Tuning a nanobody against an archaeal hemerythrin-like protein

The most distinctive residue at this site is an isoleucine on one of the target's helices, a greasy knob flanked by a glutamate and a lysine. The target is a hemerythrin-like domain-containing protein from Archaea, and the binder is a 122-residue nanobody. Both the structures and the binding changes here are computed, with nothing measured at the bench.

Target sequence: MSLVELTEEQKQEHRVIEEALNILDRISGRLENDRNVDPEIIRKTLDFLRTFADKCHHGKEQDLLFAALEIKGMSRKESPIGLLVREHEIARNYIQNMERALKDYKMGDETADKDIVQNACMYIELLRQHIDKEDDLLYPMAEKNLSNTEKKEILDAYDRFESEIIGEGVHERYHQMIEDLKTRIE

Starting nanobody: QVQLQESGGGLVQAGGSLRLSCAASGNSISNYITGWYRQAPGKEREFVAGILAVGITLYADSVKGRFTISRDNAKNTVYLQMNSLKPEDTAVYYCAVGEDGTSFDFDDDSYWGQGTQVTVSS

Computed backbone of the complex, before any changes:
């Protein structure tokens, strides 16, 4: 009997998010040394992080995956869920800080690049550890604690959530945008 | 803070049916995770059925196919229809909500109703 793989889609999204973290790291390095990065590259990277990673990916986790585990008895105090939710909030704040700094950077503010770099470094470190905890700890717990029927219902809800939050076909456009950004920041 | 009141419990013969109600007041439950849990004497409280804010229903394996959870947002009420009842379904049934859609803490009594007794005789 074949098991429904609930978390495979989320793991694949992690691989794309990791590519965006690599792009952000390259942006940060250039700002430290060159100080002249096309603001549109920064804007598109932040748009990916805000929309694909935070609103869609983390939103699906909190509203669907974590909620299902919690209602079945997985305590925030005794499981990784509490920590992961707090990390989503912290990550969101770093994105917001970088978005504000980008506005200043576009206006020529000489300290804005330092704000982008600092928040980028903190975001990258947080997100890489966060992804590892989800891939290696939370997702195996989810696969073990949900029935095949429940997993299928959650997978169907992911599709509806994506349509409502970012729109039809937008996931594929973000994948292409990441590939384009990789070549532009090389 | 949401206030919860369970009702609809009672004594029923095996194979029978009951419908539990959980009336909420204070806040609308339409955006909350809500669920039914039960506790038999000498046992830990266990999950029975739940409904997520987005409408997905979840069931313990022991009740799947026999119990149905539903929500009436206009009445601010969650229901548990229990069919084909068995003696092992005997327990106090509790309704619970997860506040503001962020967390559901089993250890915090402020999230629970008072409970309603269901007794299934053989």
């Amino acid at each position: 009997m074949s098991l429904v793989e609930l978390t495979e889609e989320q793991k694949q999204e992690h691989r794309v998010i990791e590519e965006a973290l690599n792009i952000l790291d390259r942006i940060s390095g250039r700002l430290e040394n060159d100080r002249n990065v096309d603001p549109e590259i920064i804007r598109k990277t932040l748009d990916f992080l805000r929309t694909f990673a935070d609103k869609c990916h983390h939103g699906k986790e909190q509203d669907l995956l974590f909620a299902a585990l919690e209602i079945k008895g997985m305590s925030r105090k005794e499981s990784p869920i509490g920590l992961l939710v707090r990390e989503h909030e912290i990550a969101r704040n770093y994105i917001q800080n970088m978005e504000r700094a980008l506005k200043d950077y576009k206006m020529g503010d000489e300290t804005a690049d330092k704000d982008i770099v600092q928040n980028a470094c903190m975001y990258i470190e947080l997100l890489r550890q966060h992804i590892d905890k989800e891939d290696d700890l939370l997702y195996p717990m989810a696969e073990k604690n949900l029935s095949n029927t429940e997993k299928k219902e959650i997978l169907d809800a992911y599709d509806r959530f994506e349509s409502e939050i970012i729109g039809e076909g937008v996931h594929e456009r973000y994948h292409q945008m990441i590939e384009d950004l990789k070549t532009r920041i090389e | 803070q949401v206030q919860l009141q369970e009702s609809g419990g009672g004594l029923v013969q095996a194979g029978g049916s009951l419908r539990l109600s959980c009336a909420a007041s204070g806040n609308s439950i339409s955006n909350y995770i809500t669920g039914w849990y039960r506790q038999a004497p000498g046992k830990e409280r266990e999950f029975v059925a739940g409904i997520l804010a987005v409408g997905i229903t979840l069931y313990a394996d022991s009740v799947k196919g026999r119990f149905t959870i539903s929500r009436d947002n206009a009445k601010n009420t969650v229901y548990l229809q229990m069919n084909s009842l068995k003696p092992e379904d005997t327990a106090v049934y509790y309704c619970a909500v997860g506040e503001d859609g962020t967390s559901f803490d089993f250890d915090d009594d402020s999230y629970w109703g008072q409970g309603t007794q269901v007794t299934v005789s053989s």

Numbering is sequential along each chain, with no antibody scheme. That isoleucine is the target's Ile71. In the starting model, the binder's Ile33 (CDR1), Phe47 (framework), Leu52 (CDR2) and Phe104 (CDR3) surround it, while framework Tyr37 hydrogen bonds to its backbone. All changes are to the binder, and each mutant is built on the best design so far, which I call the working design.

1. Consider V54F+D108E, which raises predicted affinity over the starting design. In CDR2, Val54 reaches only the target's Leu64, whereas Phe54 adds Arg160 and Phe161, plus a backbone hydrogen bond to Arg160. Glu108 in CDR3 merely grazes the target's Lys77. The ring covering more hydrophobic surface is the likelier cause, though the changes are not separated. Both enter the working design.

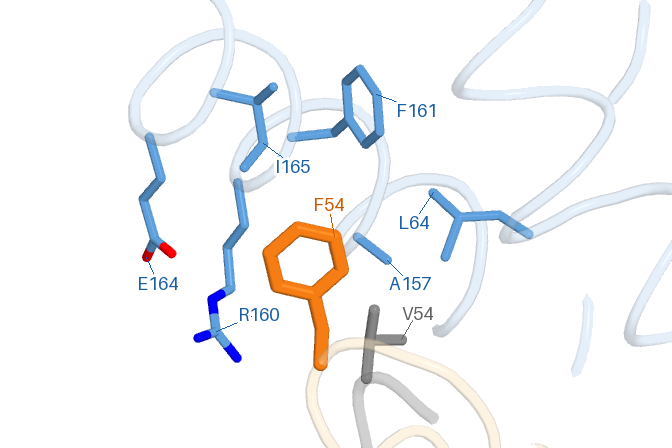
V54F beside the target's Leu64, Arg160 and Phe161, with the old side chain gray, the new one orange and target residues blue. Here and below, any dashes link polar atoms that lie close in one sampled model; only those that persist from model to model count as bonds in the text.

2. Relative to the working design, I33M+L58G+E108L makes the predicted interaction much weaker. Leu58 in CDR2 lies against the target's Ala68, Lys72 and Glu150, and glycine gives up all three. Met33 keeps the target's Ile71 but loses Ala67, and Leu108 makes no lasting contact. The binder's Tyr37 also loses its hydrogen bond, so a gap at 58 may loosen the neighboring interface.

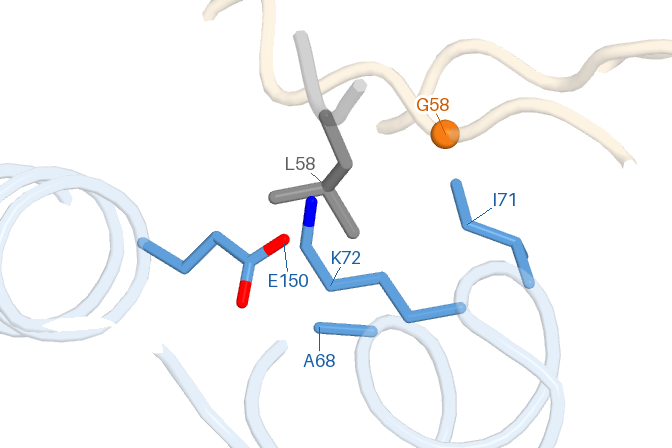
L58G with the target's Ala68, Ile71, Lys72 and Glu150.

3. Next to the working design, the G35F+D105V mutant is predicted to bind far worse. Gly35 in CDR1 sits just by the target's Ile71, and Asp105 in CDR3 brushes its Ser75 to Lys77 loop. A ring at 35 may not fit, and valine removes a charge near basic residues, but the mutant has no reliable placement in which to check either idea.

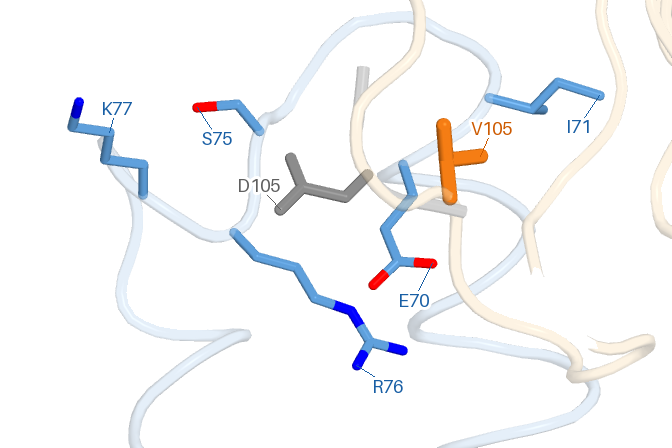
D105V near the target's Ser75, Arg76 and Lys77, laid onto the earlier design's pose.

4. The set F54Y+I56H+F104R falls far below the working design in predicted binding. Before the changes, Phe54 covers the target's Leu64 and Phe161, Ile56 in CDR2 its Ile154 and Ala157, and Phe104 its Glu70 and Ile71. Making three hydrophobic contacts more polar at once could be too costly, although no trustworthy complex emerges to show it.

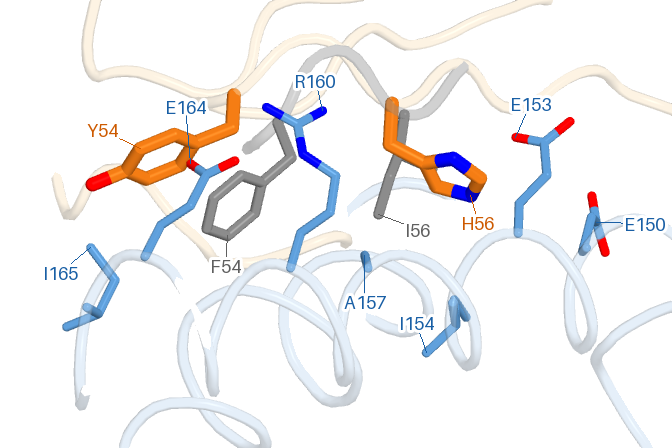
F54Y+I56H near the target's Ile154, Ala157 and Arg160, laid onto the earlier design's pose.

5. With I51V+A53S, predicted affinity is neither raised nor lowered appreciably. Both positions are in CDR2. Before and after, 51 only skims the target's Ile71 and 53 its Asp63 and Leu64, so small changes here probably have little to disturb. The working design stays.

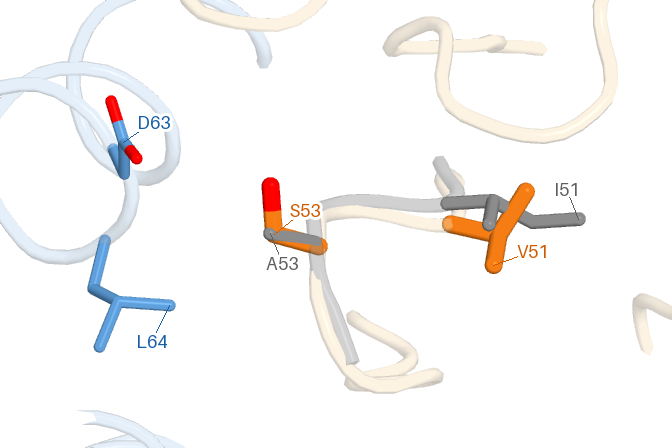
I51V+A53S with the target's Asp63 and Leu64.

6. I33D+L52F+F54L makes the modelled interaction weaker, and the nanobody docks differently. Ile33 and Leu52 had shared the target's Ala67 and Ile71. Now Asp33 sits unfavorably near the target's Glu153, Phe52 meets Glu153 and Ala157, and Leu54 moves to Ala68, Glu150 and Ile154. Charge and extra bulk plausibly spoil the original hydrophobic fit.

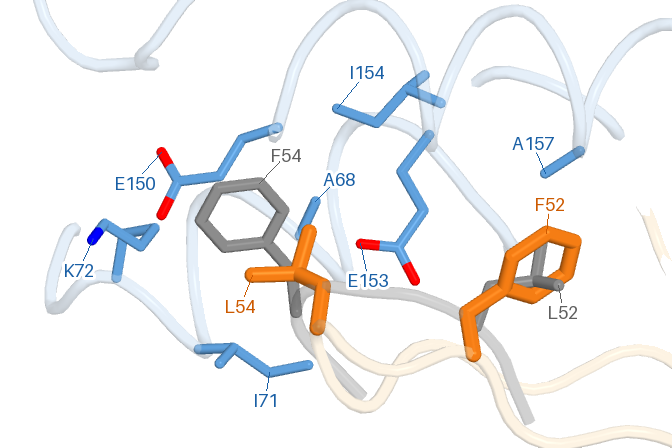
L52F+F54L near the target's Glu150, Glu153 and Ala157, with the old binder laid onto the new pose.

7. The L52N+I56L mutant is expected to bind far worse than the working design. Leu52 had covered the target's Ala67, Ala68 and Ile71, which offer a polar amide little, while Leu56 reshapes the side chain facing Ile154 and Ala157. I suspect the asparagine, but without a dependable pose that remains a guess.

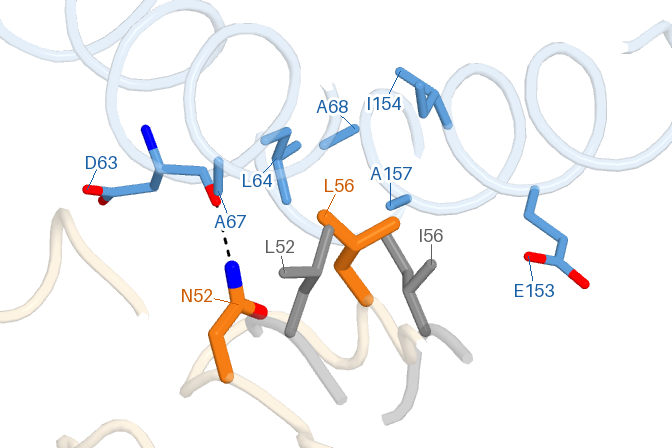
L52N+I56L with the target's Ala67, Ala68, Ile154 and Ala157.

8. F54Y+I56Y+E108R roughly matches the working design in predicted binding. Tyr54 trades the target's Leu64 and Arg160 for Ile165 and a hydrogen bond to Asp63, keeping Phe161. Tyr56 leaves Ile154, takes over Leu64 and Arg160, and bonds to the Phe161 backbone. Arg108 finds no stable partner. Gains and losses seem to cancel, and tyrosine at 54 alone is unlikely to explain mutant 4. Nothing is carried forward.

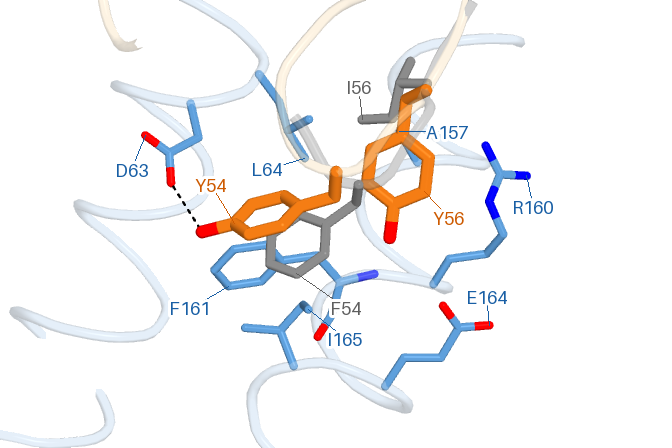
F54Y+I56Y near the target's Asp63, Leu64 and Phe161, with the old binder laid onto the new pose.

9. Take G35S+L58M+F104H, which lowers predicted affinity sharply. Met58 keeps the leucine's partners, His104 still touches the target's Glu70 and Ile71, and Ser35 makes no persistent contact, so the changed residues explain little. Elsewhere in the binder, Ile33 and Tyr37 lose the target's Ile71, and Phe47 loses Lys72. That loosening may outweigh the new hydrogen bonds from Asp105.

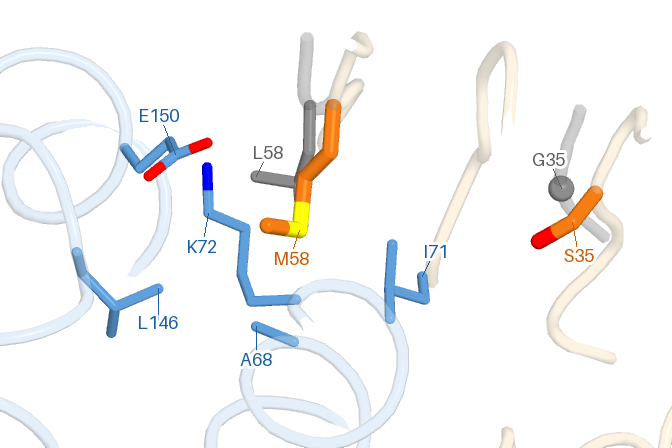
G35S+L58M with the target's Ala68, Ile71, Lys72 and Glu150.

10. T34A+I56V+F104K makes the predicted interaction stronger. Position 34 in CDR1 stays peripheral. Val56 shifts from the target's Ile154 and Ala157 to Glu153, which gains a hydrogen bond from the binder's Thr57. Lys104 gives up the phenylalanine's contacts with Glu70 and Ile71, but its backbone and that of Thr102 now bond to the target's Arg76. These polar links may repay the lost packing. All three changes join the working design.

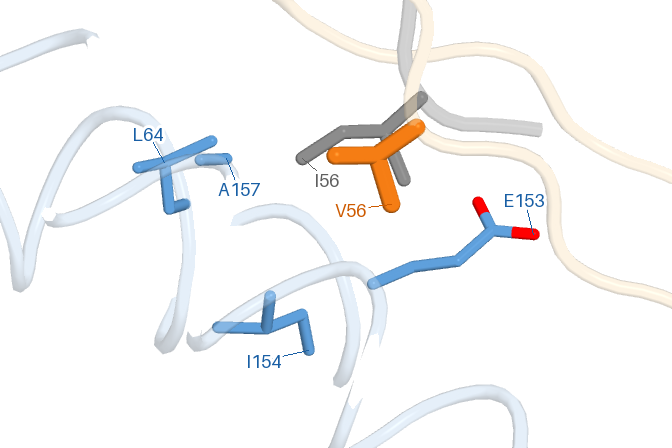
I56V with the target's Glu153, Ile154 and Ala157.

11. Against the new working design, the I33F+A53V+D105E mutant is predicted to bind worse. Phe33 adds the target's Ala67 to Ile71, Val53 reaches Leu64, and the longer Glu105 forms a salt bridge with Lys77. The binder's Phe54 does lose Leu64, but these mostly favorable-looking contacts do not account for the drop.

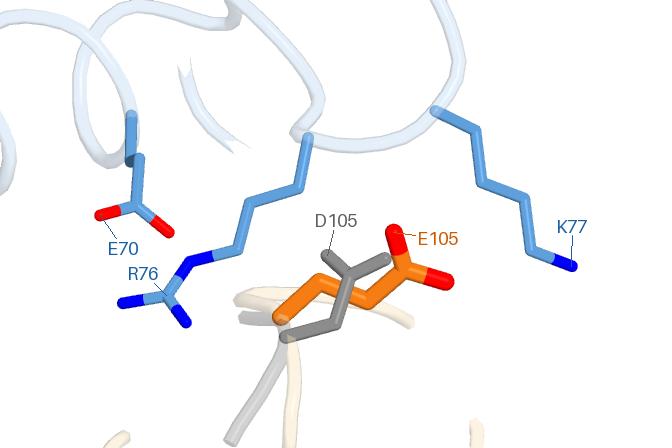
D105E with the target's Glu70, Arg76 and Lys77.

12. The pair D105W+E108Y underperforms the working design in predicted binding. Trp105 rests on the target's Glu70 where aspartate had rested on Arg76. Tyr108 forfeits the salt bridge that Glu108 by now makes with the target's Lys77, and the binder's Lys104 loses its bond to Arg76. This basic loop seems to prefer acidic neighbors to bulky rings.

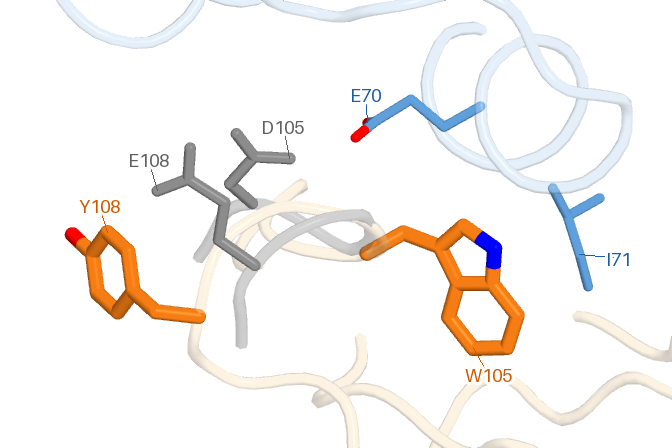
D105W+E108Y near the target's Glu70 and Ile71, with the old binder laid onto the new pose.

13. Consider A53I+G98I+D100Y, for which computed affinity rises. Ile53 reaches the target's Leu64, which alanine only skimmed, and Phe54 lets go of it. In CDR3, Asp100 had sat close to the target's Asp63, and Tyr100 replaces that repulsion with packing. The binder's Gly101 and Ser103 gain hydrogen bonds to Asp63 and Glu89, while position 98 stays out of contact. Since Val53 also reached Leu64 in mutant 11, charge relief is my preferred explanation, though it is not isolated. All three changes are kept.

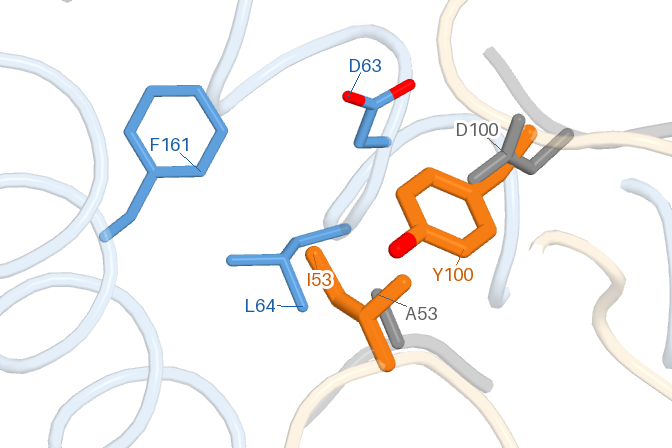
A53I+D100Y with the target's Asp63, Leu64 and Phe161.

14. F54I+G55I+L58G makes the modelled interaction much weaker and shifts the pose. Ile54 abandons the ring's contacts with the target's Ala157, Arg160, Phe161 and Ile165. In the same loop, Ile55 presses on Thr149, Glu150 and Glu153, where glycine hardly touched the target. Gly58 again loses the leucine's partners, and the binder's Tyr37 and Phe47 come away from Ile71. Two anchors are probably lost together.

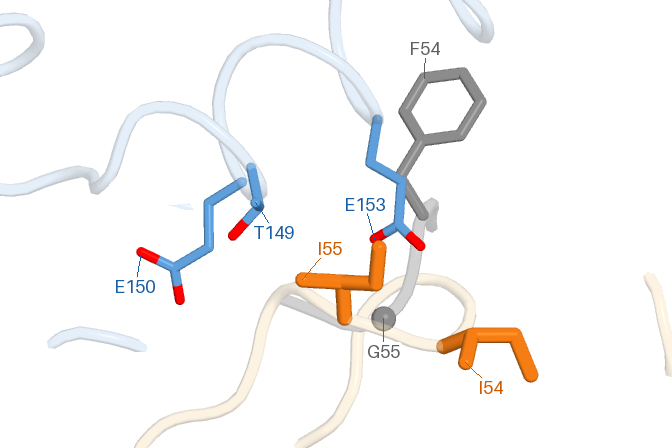
F54I+G55I near the target's Thr149, Glu150 and Glu153, with the old binder laid onto the new pose.

15. The L52F+L58P+Y59P mutant is predicted to bind far worse, with no convincing placement. It replaces both leucines that contact the target's Ala68, along with CDR2's Tyr59, whose backbone bonds to the target's Glu150. Proline lacks a backbone NH, and two in a row likely distort this strand.

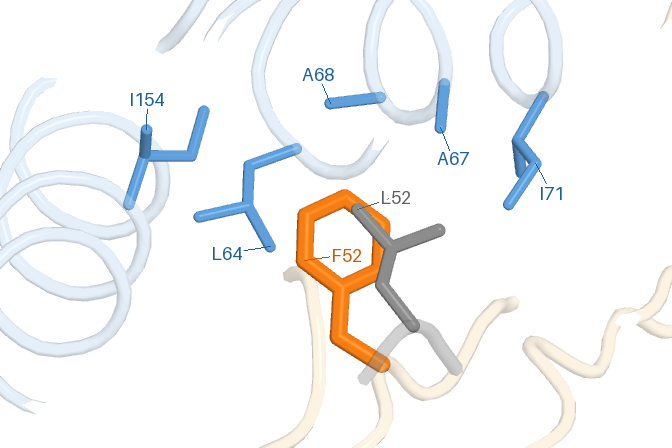
L52F with the target's Ala67, Ala68 and Ile71.

The best design overall is mutant 13, carrying T34A+A53I+V54F+I56V+G98I+D100Y+F104K+D108E. It is predicted to bind far better than the start, with a confidently modelled interface.

Final nanobody: QVQLQESGGGLVQAGGSLRLSCAASGNSISNYIAGWYRQAPGKEREFVAGILIFGVTLYADSVKGRFTISRDNAKNTVYLQMNSLKPEDTAVYYCAVIEYGTSKDFDEDSYWGQGTQVTVSS

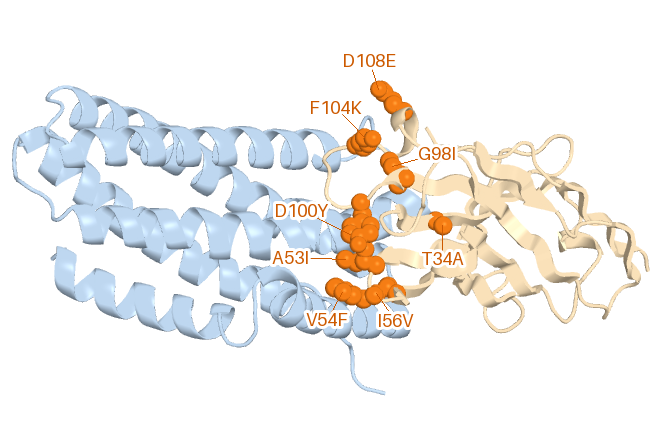
The whole final complex, target pale blue and binder pale orange, with side chains that differ from the start as orange spheres.

So what does this target want? The predictions favor a snug hydrophobic fit around its Ala67, Ala68, Ile71 and Lys72, supplied by the binder's Phe47, Leu52, Leu58 and Phe106, with Tyr37 bonding to the Ile71 backbone. They also favor an aromatic ring at 54 against the target's Phe161 and Ile165, and accommodate isoleucine at 53 on Leu64. Around that core, the binder's Thr57 and Tyr59 hydrogen bond to the target's Glu153 and Glu150. CDR3 does best with neutral tyrosine at 100 beside the target's Asp63, backbone bonds from 103 and 104 to Arg76, and acids at 105 and 108 near the basic loop.

The predictions argue against replacing Leu52, Leu58 or Gly35, putting prolines at 58 and 59, and placing an acid next to the target's acids. Every mutant combines changes, so these single-position preferences are inferences, and extra contacts alone do not guarantee better predicted binding.